Student: The target is a P-II family nitrogen regulator from a Gammaproteobacteria bacterium: MADKENIMVFCKITAIIRPEKLEAVEDVLKQKKVRGMTVSKVKGFGEYANFYTSDWLCTHVRVEVFAEAERGEEYAAAIMQAAYTGVEGDGIVAVSPVQSVYHVRLQKKCDRQPC

The starting minibinder is: SLEAEWRRLRAELSDRRHAEIKAAMDEAKAAGASEAELRRIYRRLYREYYAELRALDKKYGMTYLGSYV

Predicted complex (target, then binder):
């Protein structure tokens, strides 16, 4: 299943970041003209997990972006830089392949840009 | 607007506090602080930071990320 046939036409960028960095990340992604992003509150642990309690802060936020596969590393780097504090617990950014994206309103498979 | 002022002050507070926390954690690591000491410093500084954020939000009658789930 190799690819020149676009097996990895799309990617998803998933970022787990500090809540206070969400606006900076939104700004950089808007500047790069991403088509959309979704945000959710998440609970987890990582570096210095012992400091994490349900009362301390409900969380980090998870940002998800669907994009052309070729732009995945660029978007991940932009998010990583925008979300940086240098303190343990900054989070992670991951890029994963996406086989297909469909536009619900248009009832069609997206072909080069996620809808 | 009042919301724009609140967002600006929040961003400034967050940037300042993270710079201070980074400096304190880096200094403690360089001084050979144990993992337990690092956790105590981190917890204290973040508690203080979030208390200040809550006070700022309260002063402006705002709720950060209240519309997200």
């Amino acid at each position: 299943m190799a690819d020149k046939e676009n097996i990895m036409v799309f990617c998803k960028i998933t970022a787990i970041i500090r809540p206070e960095k969400l606006e900076a990340v939104e700004d950089v992604l808007k500047q790069k003209k991403v088509r959309g992003m979704t945000v959710s509150k998440v609970k987890g642990f990582g570096e210095y997990a012992n400091f994490y309690t349900s009362d301390w802060l409900c969380t980090h936020v998870r940002v998800e972006v669907f994009a052309e596969a070729e732009r995945g590393e660029e978007y991940a780097a932009a998010i990583m830089q925008a979300a940086y504090t240098g303190v343990e617990g900054d989070g992670i950014v991951a890029v994963s392949p996406v086989q297909s994206v469909y536009h619900v309103r248009l009832q069609k498979k997206c072909d080069r840009q996620p809808c | 607007s009042l919301e724009a002022e609140w967002r600006r002050l929040r961003a400034e507070l967050s940037d300042r506090r993270h710079a201070e926390i980074k400096a304190a954690m880096d200094e403690a690591k360089a001084a050979g602080a144990s993992e337990a000491e690092l956790r105590r410093i981190y917890r204290r500084l973040y508690r203080e930071y979030y208390a200040e954020l809550r006070a700022l939000d309260k002063k402006y009658g705002m709720t950060y990320l209240g519309s997200y789930v």

Tutor: Every structure and binding effect here is a prediction, not a measurement.

Student: Tighter or looser binding after Met25Phe + Tyr42Met + Leu65Ile? Binder Met25 touches target Tyr48, Tyr42 meets target Val87 and hydrogen-bonds to Glu88's backbone, and Leu65 rests on target Pro19.

Tutor: Much looser, by prediction, with no reliable pose. Methionine cannot replace tyrosine's hydroxyl, though any of the edits could be responsible.

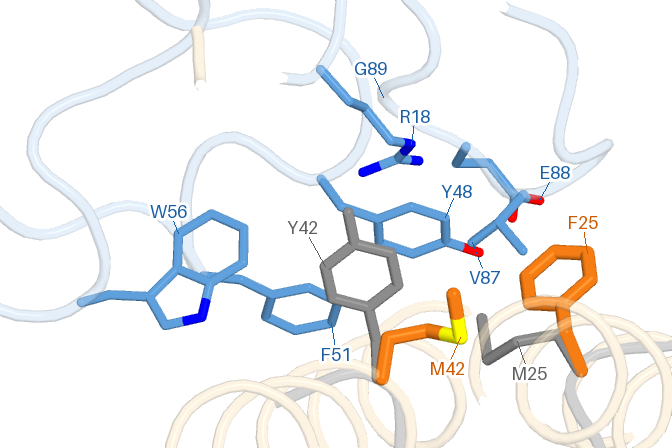
Tyr42Met and Met25Phe overlaid on the earlier pose near target Tyr48, Val87 and Glu88, with old side chains gray, new ones orange and target residues blue. Here and below, any dashes link polar atoms that lie close in one sampled model; the text goes by what most predictions agree on, which may be fewer bonds.

Student: Is binding lower or higher after Tyr46Phe + Tyr50Val? In helix 2, Tyr46 hydrogen-bonds to target Arg18 and touches Val87; Tyr50 grazes target Glu20.

Tutor: Far lower in the model, which cannot place the binder confidently. Both hydroxyls disappear, perhaps leaving those charged target residues short of partners.

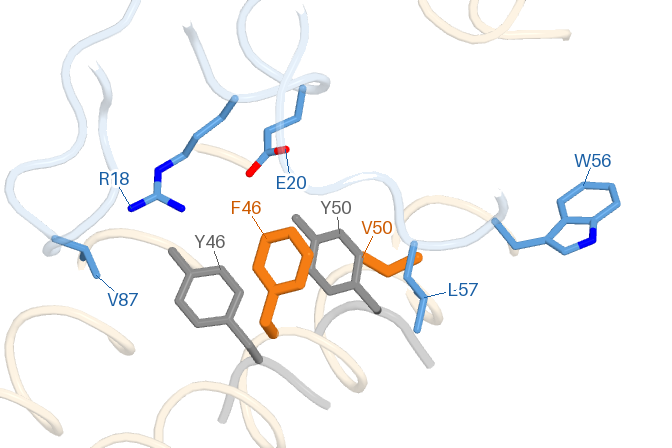
Tyr46Phe and Tyr50Val near target Arg18, Glu20 and Val87.

Student: Does Tyr42Lys + Leu65Phe do anything to binding? These residues cover target Val87 and Pro19, respectively.

Tutor: Yes, it greatly weakens predicted binding, leaving the pose uncertain. Lysine may cover valine poorly, or phenylalanine may crowd the proline.

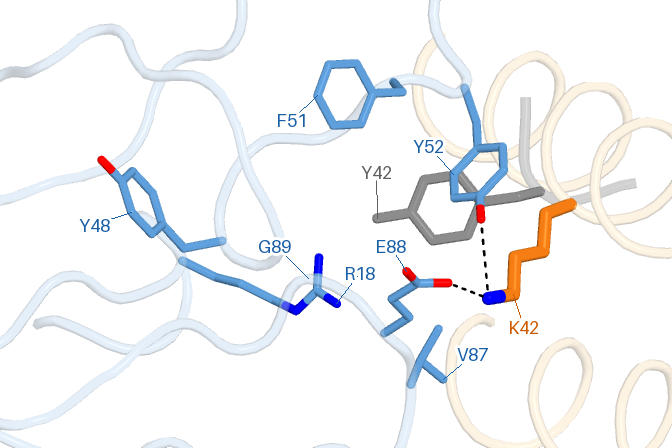
Tyr42Lys near target Arg18, Val87 and Glu88.

Student: Is the interaction likely to be reinforced by Tyr42Lys + Arg47His? Tyr42 contacts target Val87 and Glu88; Arg47 has no steady partner.

Tutor: No, it is predicted to be badly undermined, without a dependable pose. Since Arg47 contributes no regular contact, losing Tyr42 is the likelier cause.

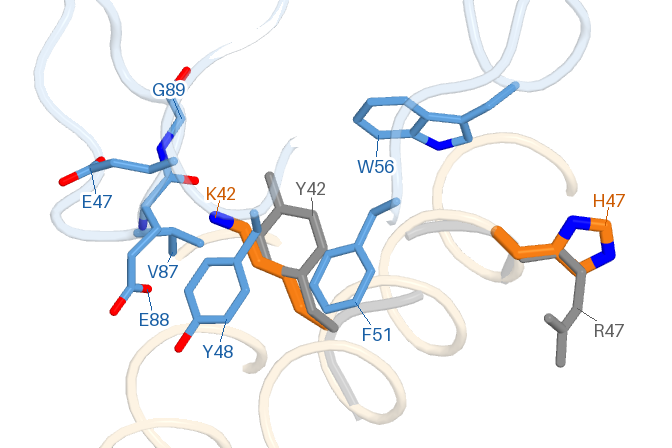
Tyr42Lys and Arg47His overlaid on the earlier pose near target Tyr48, Val87 and Glu88.

Student: Tighter or looser after Tyr46Lys + Tyr68Phe? Tyr46 meets target Arg18 and Val87. Tyr68, in the tail, lies against target Leu22, Val39 and Lys41 and hydrogen-bonds to Glu26.

Tutor: Looser, the model suggests, and the placement is unreliable. Lysine may repel target Arg18, while phenylalanine cannot hydrogen-bond to Glu26.

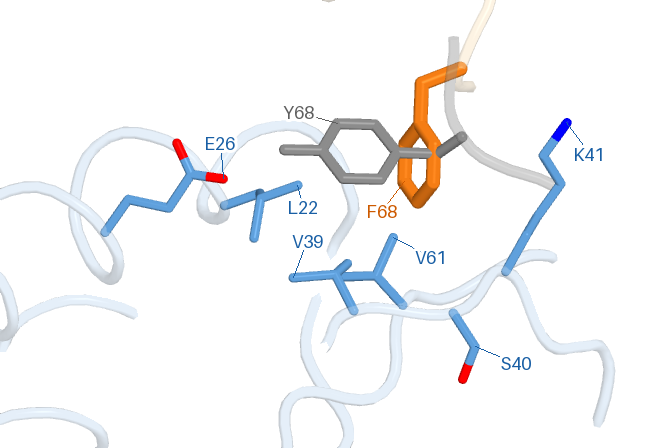
Tyr68Phe among target Leu22, Glu26, Val39 and Lys41.

Student: Is binding lower or higher after Lys22Trp + Arg39His? Binder Lys22 touches target Gly86, and Arg39 lies against target Tyr48 and Phe51.

Tutor: Predicted binding is much lower, with no trustworthy pose. Tryptophan may be too bulky beside that loop, or histidine too short to reach the aromatics.

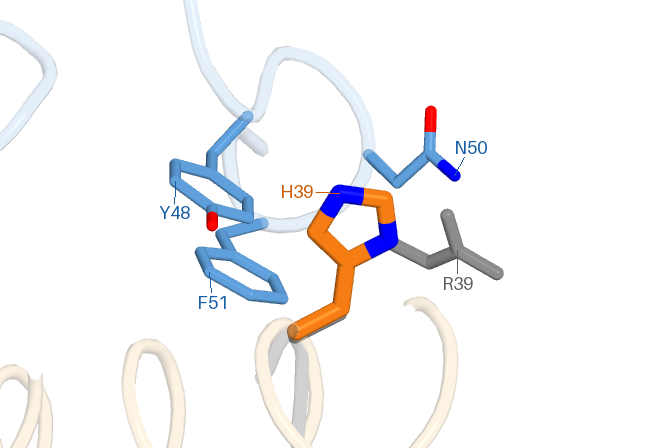
Arg39His overlaid on the earlier pose near target Tyr48 and Phe51.

Student: Does Ser14Leu + Tyr49Leu affect binding? Both residues touch target Glu20, and Tyr49 hydrogen-bonds to it.

Tutor: Yes, it strengthens predicted binding, and this variant replaces the start as the incumbent. Leu14 sits against target Glu20, Leu49 only brushes it, and Tyr46 now hydrogen-bonds to it, trading its packing on Val87 for Arg18. Binder Tyr42's hydrogen bond moves from target Glu88 to Arg18, and Asp15 loses its salt bridge to target Lys21. Leucine, a good helix former, may cover the glutamate's carbons better than serine.

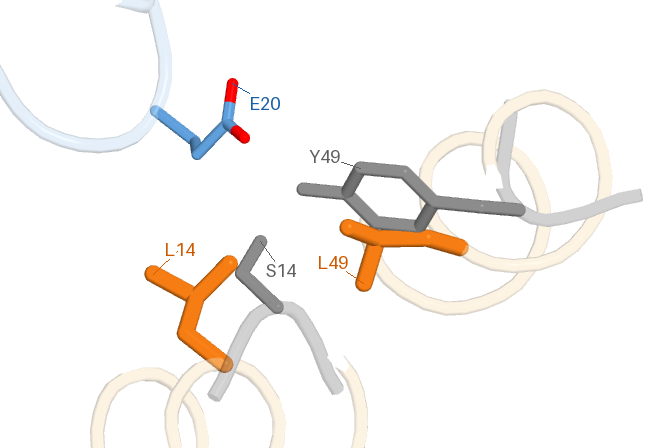
Ser14Leu and Tyr49Leu around target Glu20.

Student: Is the interaction likely to be reinforced by Arg54Lys + Met62Lys? Neither residue steadily touches the target.

Tutor: Yes, reinforced in the prediction, so both edits carry forward. The lysines make no steady contact either. Elsewhere, binder Arg10 gains a salt bridge to target Glu23 and a hydrogen bond to Glu20's backbone, and Leu53 reaches Glu20. Binder Lys22 leaves target Val87, and Tyr64 loses hydrogen bonds to the target backbone. Any benefit seems indirect.

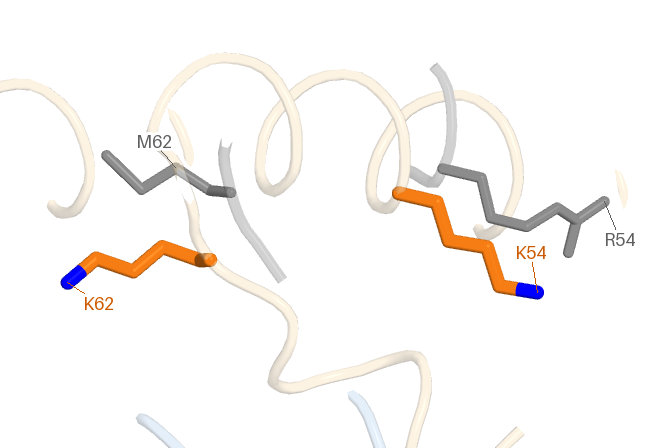
Arg54Lys and Met62Lys, with no target residue near enough to draw.

Student: Tighter or looser after His18Arg + Leu65Met? Binder His18 hydrogen-bonds to target Glu20 and touches Thr85; Leu65 covers target Pro19.

Tutor: Far looser, as computed, with no convincing pose. Arginine's charge suits glutamate, but its length may not fit here. Methionine could also contribute.

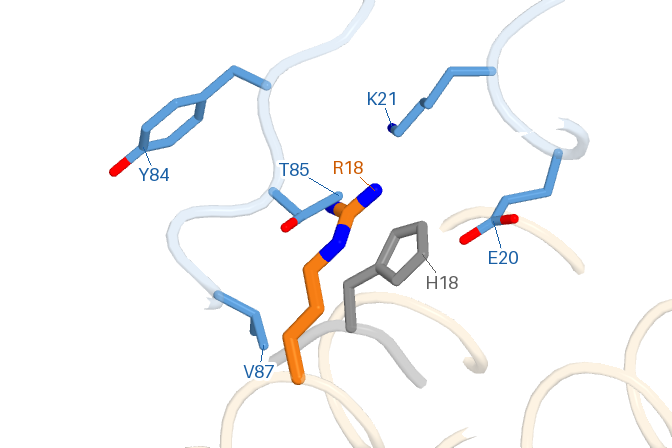
His18Arg near target Glu20, Lys21 and Thr85.

Student: Is binding lower or higher after Ile21Val + Arg43His + Tyr64Ile? Ile21 touches target Val87, and Arg43 has no steady partner. Tyr64 now lies along target Leu22, Glu23 and Glu26, hydrogen-bonding to Glu26.

Tutor: Neither; predicted binding is essentially the same, and the incumbent stays. Val21 keeps the Val87 contact, His43 grazes target Tyr52, and Ile64 skims target Leu22 and Glu26. Tyr64's hydrogen bond looks dispensable, unless the other edits compensate.

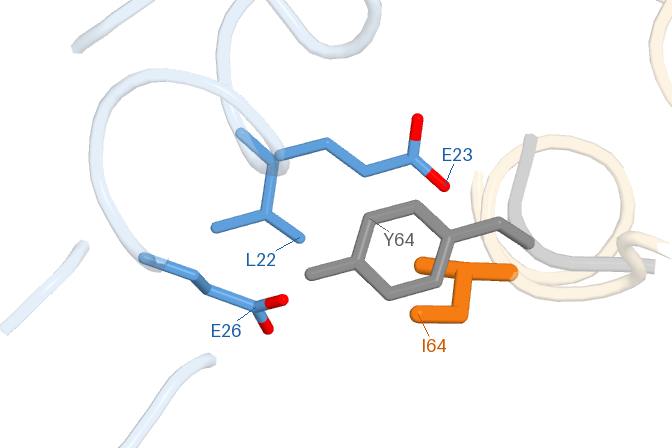
Tyr64Ile beside target Leu22, Glu23 and Glu26.

Student: Does Ile21Tyr + Glu35Phe + Tyr42Ile change binding? Ile21 meets target Val87, and Glu35 target Phe51. Tyr42 hydrogen-bonds to target Arg18 and touches Tyr48, Tyr52 and Val87.

Tutor: Yes, it sharply weakens modelled binding. Tyr21 and Ile42 hardly reach target Val87, and Phe35 has no steady contact. Eroded packing and the lost Arg18 hydrogen bond are plausible causes.

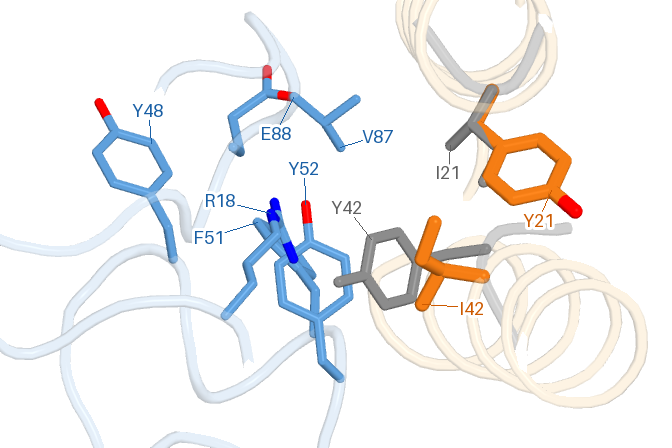
Tyr42Ile and Ile21Tyr near target Arg18, Tyr52 and Val87.

Student: Is the interaction likely to be reinforced by Ala11Lys + Gly66Thr + Ser67Asp? Ser67 grazes target Lys41; the others have no steady contact.

Tutor: Yes, the prediction says reinforced, making this the incumbent. Asp67 forms a backbone hydrogen bond with target Lys41, while Lys11 and Thr66 find no regular partner. Aspartate's charge may suit the lysine, and replacing glycine may steady the tail, but their shares are unknown.

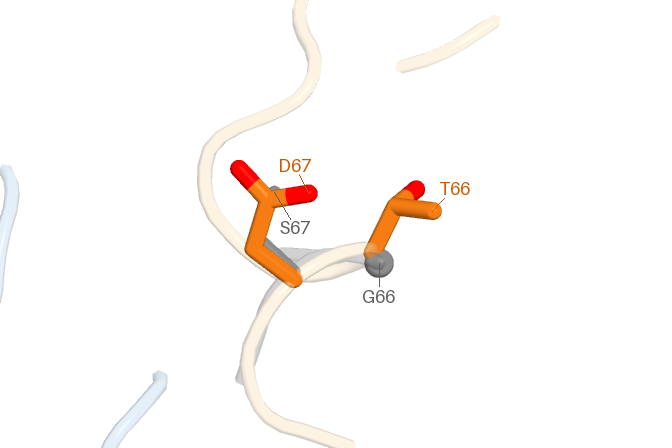
Ser67Asp and Gly66Thr, with no target residue near enough to draw.

Student: Tighter or looser after Leu14Phe + Asp67Asn? Leu14 rests on target Glu20, and Asp67 has that backbone bond to target Lys41.

Tutor: Much looser in the model, with the pose unresolved. Phenylalanine may overcrowd Glu20, and asparagine removes a negative charge near Lys41.

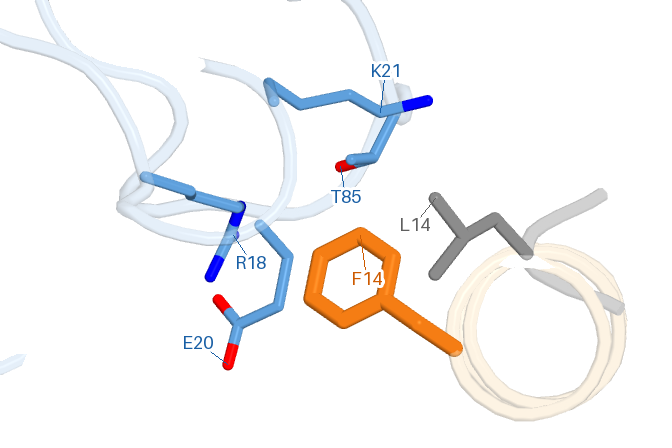
Leu14Phe near target Arg18, Glu20 and Lys21.

Student: Is binding lower or higher after Tyr64Phe + Leu65Ile? Tyr64 touches target Leu22, Glu23 and Glu26, hydrogen-bonding to Glu26; Leu65 covers target Pro19.

Tutor: Lower, by prediction. Phe64 has no steady contact, Ile65 stays on target Pro19, and binder Arg10 adds packing against target Glu23. Since Tyr64Ile was tolerated, the missing hydroxyl is an incomplete explanation; isoleucine's branching at 65 may matter.

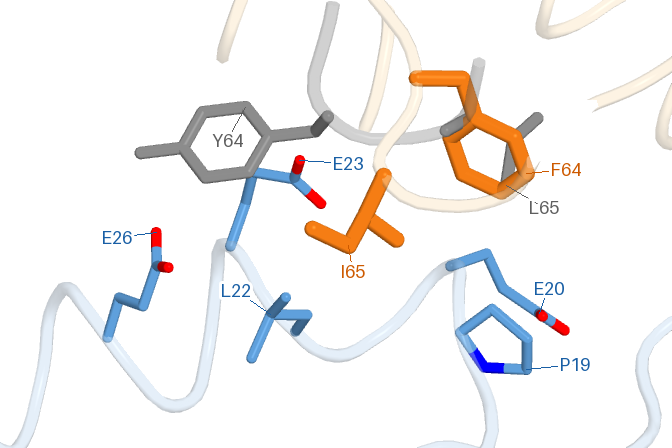
Tyr64Phe and Leu65Ile near target Pro19, Leu22 and Glu26.

Student: Does Arg39Tyr + Asp67Ser do anything to binding? Arg39 now only brushes target Phe51, and Asp67 bonds through backbone to target Lys41.

Tutor: Yes, it weakens computed binding. Tyr39 skims target Tyr52, Thr53 and Asp55, binder Tyr42 loses target Tyr52, and Ser67 merely grazes Lys41. That fits a preference for aspartate at 67, though Tyr39 may also disturb the packing.

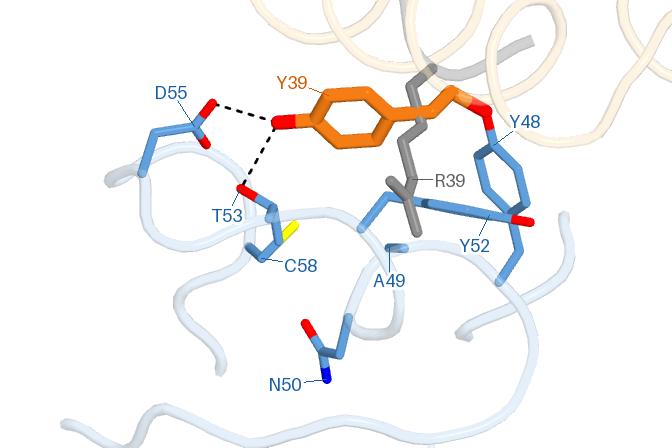
Arg39Tyr near target Tyr52, Thr53 and Asp55.

Student: Is the interaction likely to be reinforced by Trp6Phe + Arg7Trp + Lys22Ile? In helix 1, Trp6 touches target Glu23, Arg7 forms salt bridges with target Glu23 and Asp27, and Lys22 meets target Gly86.

Tutor: No, it is expected to be severely undermined, and no credible pose emerges. Tryptophan cannot make arginine's salt bridges, a likely cost, though the other edits may add to it.

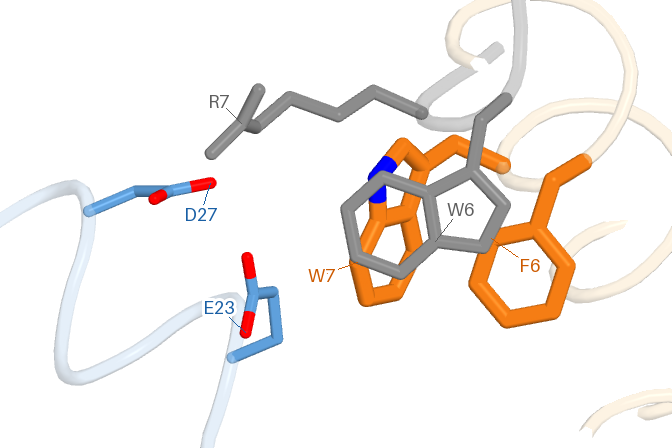
Arg7Trp and Trp6Phe beside target Glu23 and Asp27.

Student: Which design is best overall?

Tutor: The incumbent, carrying Ala11Lys + Ser14Leu + Tyr49Leu + Arg54Lys + Met62Lys + Gly66Thr + Ser67Asp. It has a confidently modelled interface and is predicted to bind far better than the start: SLEAEWRRLRKELLDRRHAEIKAAMDEAKAAGASEAELRRIYRRLYRELYAELKALDKKYGKTYLTDYV

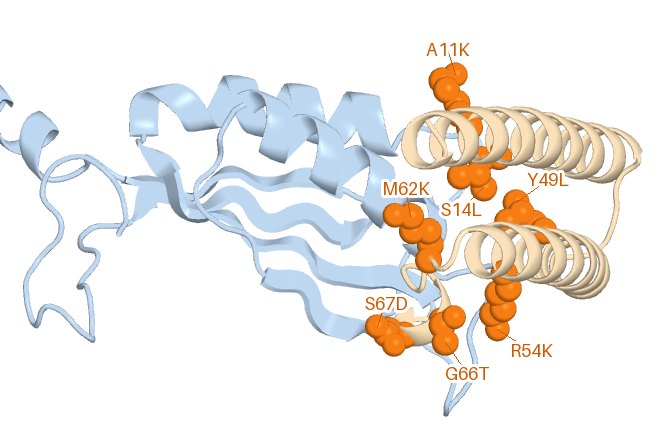
The final complex, with the target pale blue, the binder pale orange and side chains that differ from the start as orange spheres.

Student: What does this target want from a binder?

Tutor: The predictions favor surrounding target Glu20 with leucines at binder positions 14 and 53 and hydrogen-bonding side chains at His18, Tyr46 and Tyr50. They favor tyrosines at 42 and 46 for target Arg18, with Tyr42 and an aliphatic residue at 21 covering target Val87. Arginines at 7 and 10 complement the target's acidic Glu23 and Asp27 patch. In the tail, they favor Leu65 on target Pro19, Asp67 by target Lys41, and Tyr68 against target Leu22 and Val39.

Because edits came in groups, individual roles remain inferences. Still, the predictions argue against replacing Tyr42, Tyr46 or Leu65, removing the charges at 7 or 67, or putting bulkier side chains at 14, 18, 21 or 22.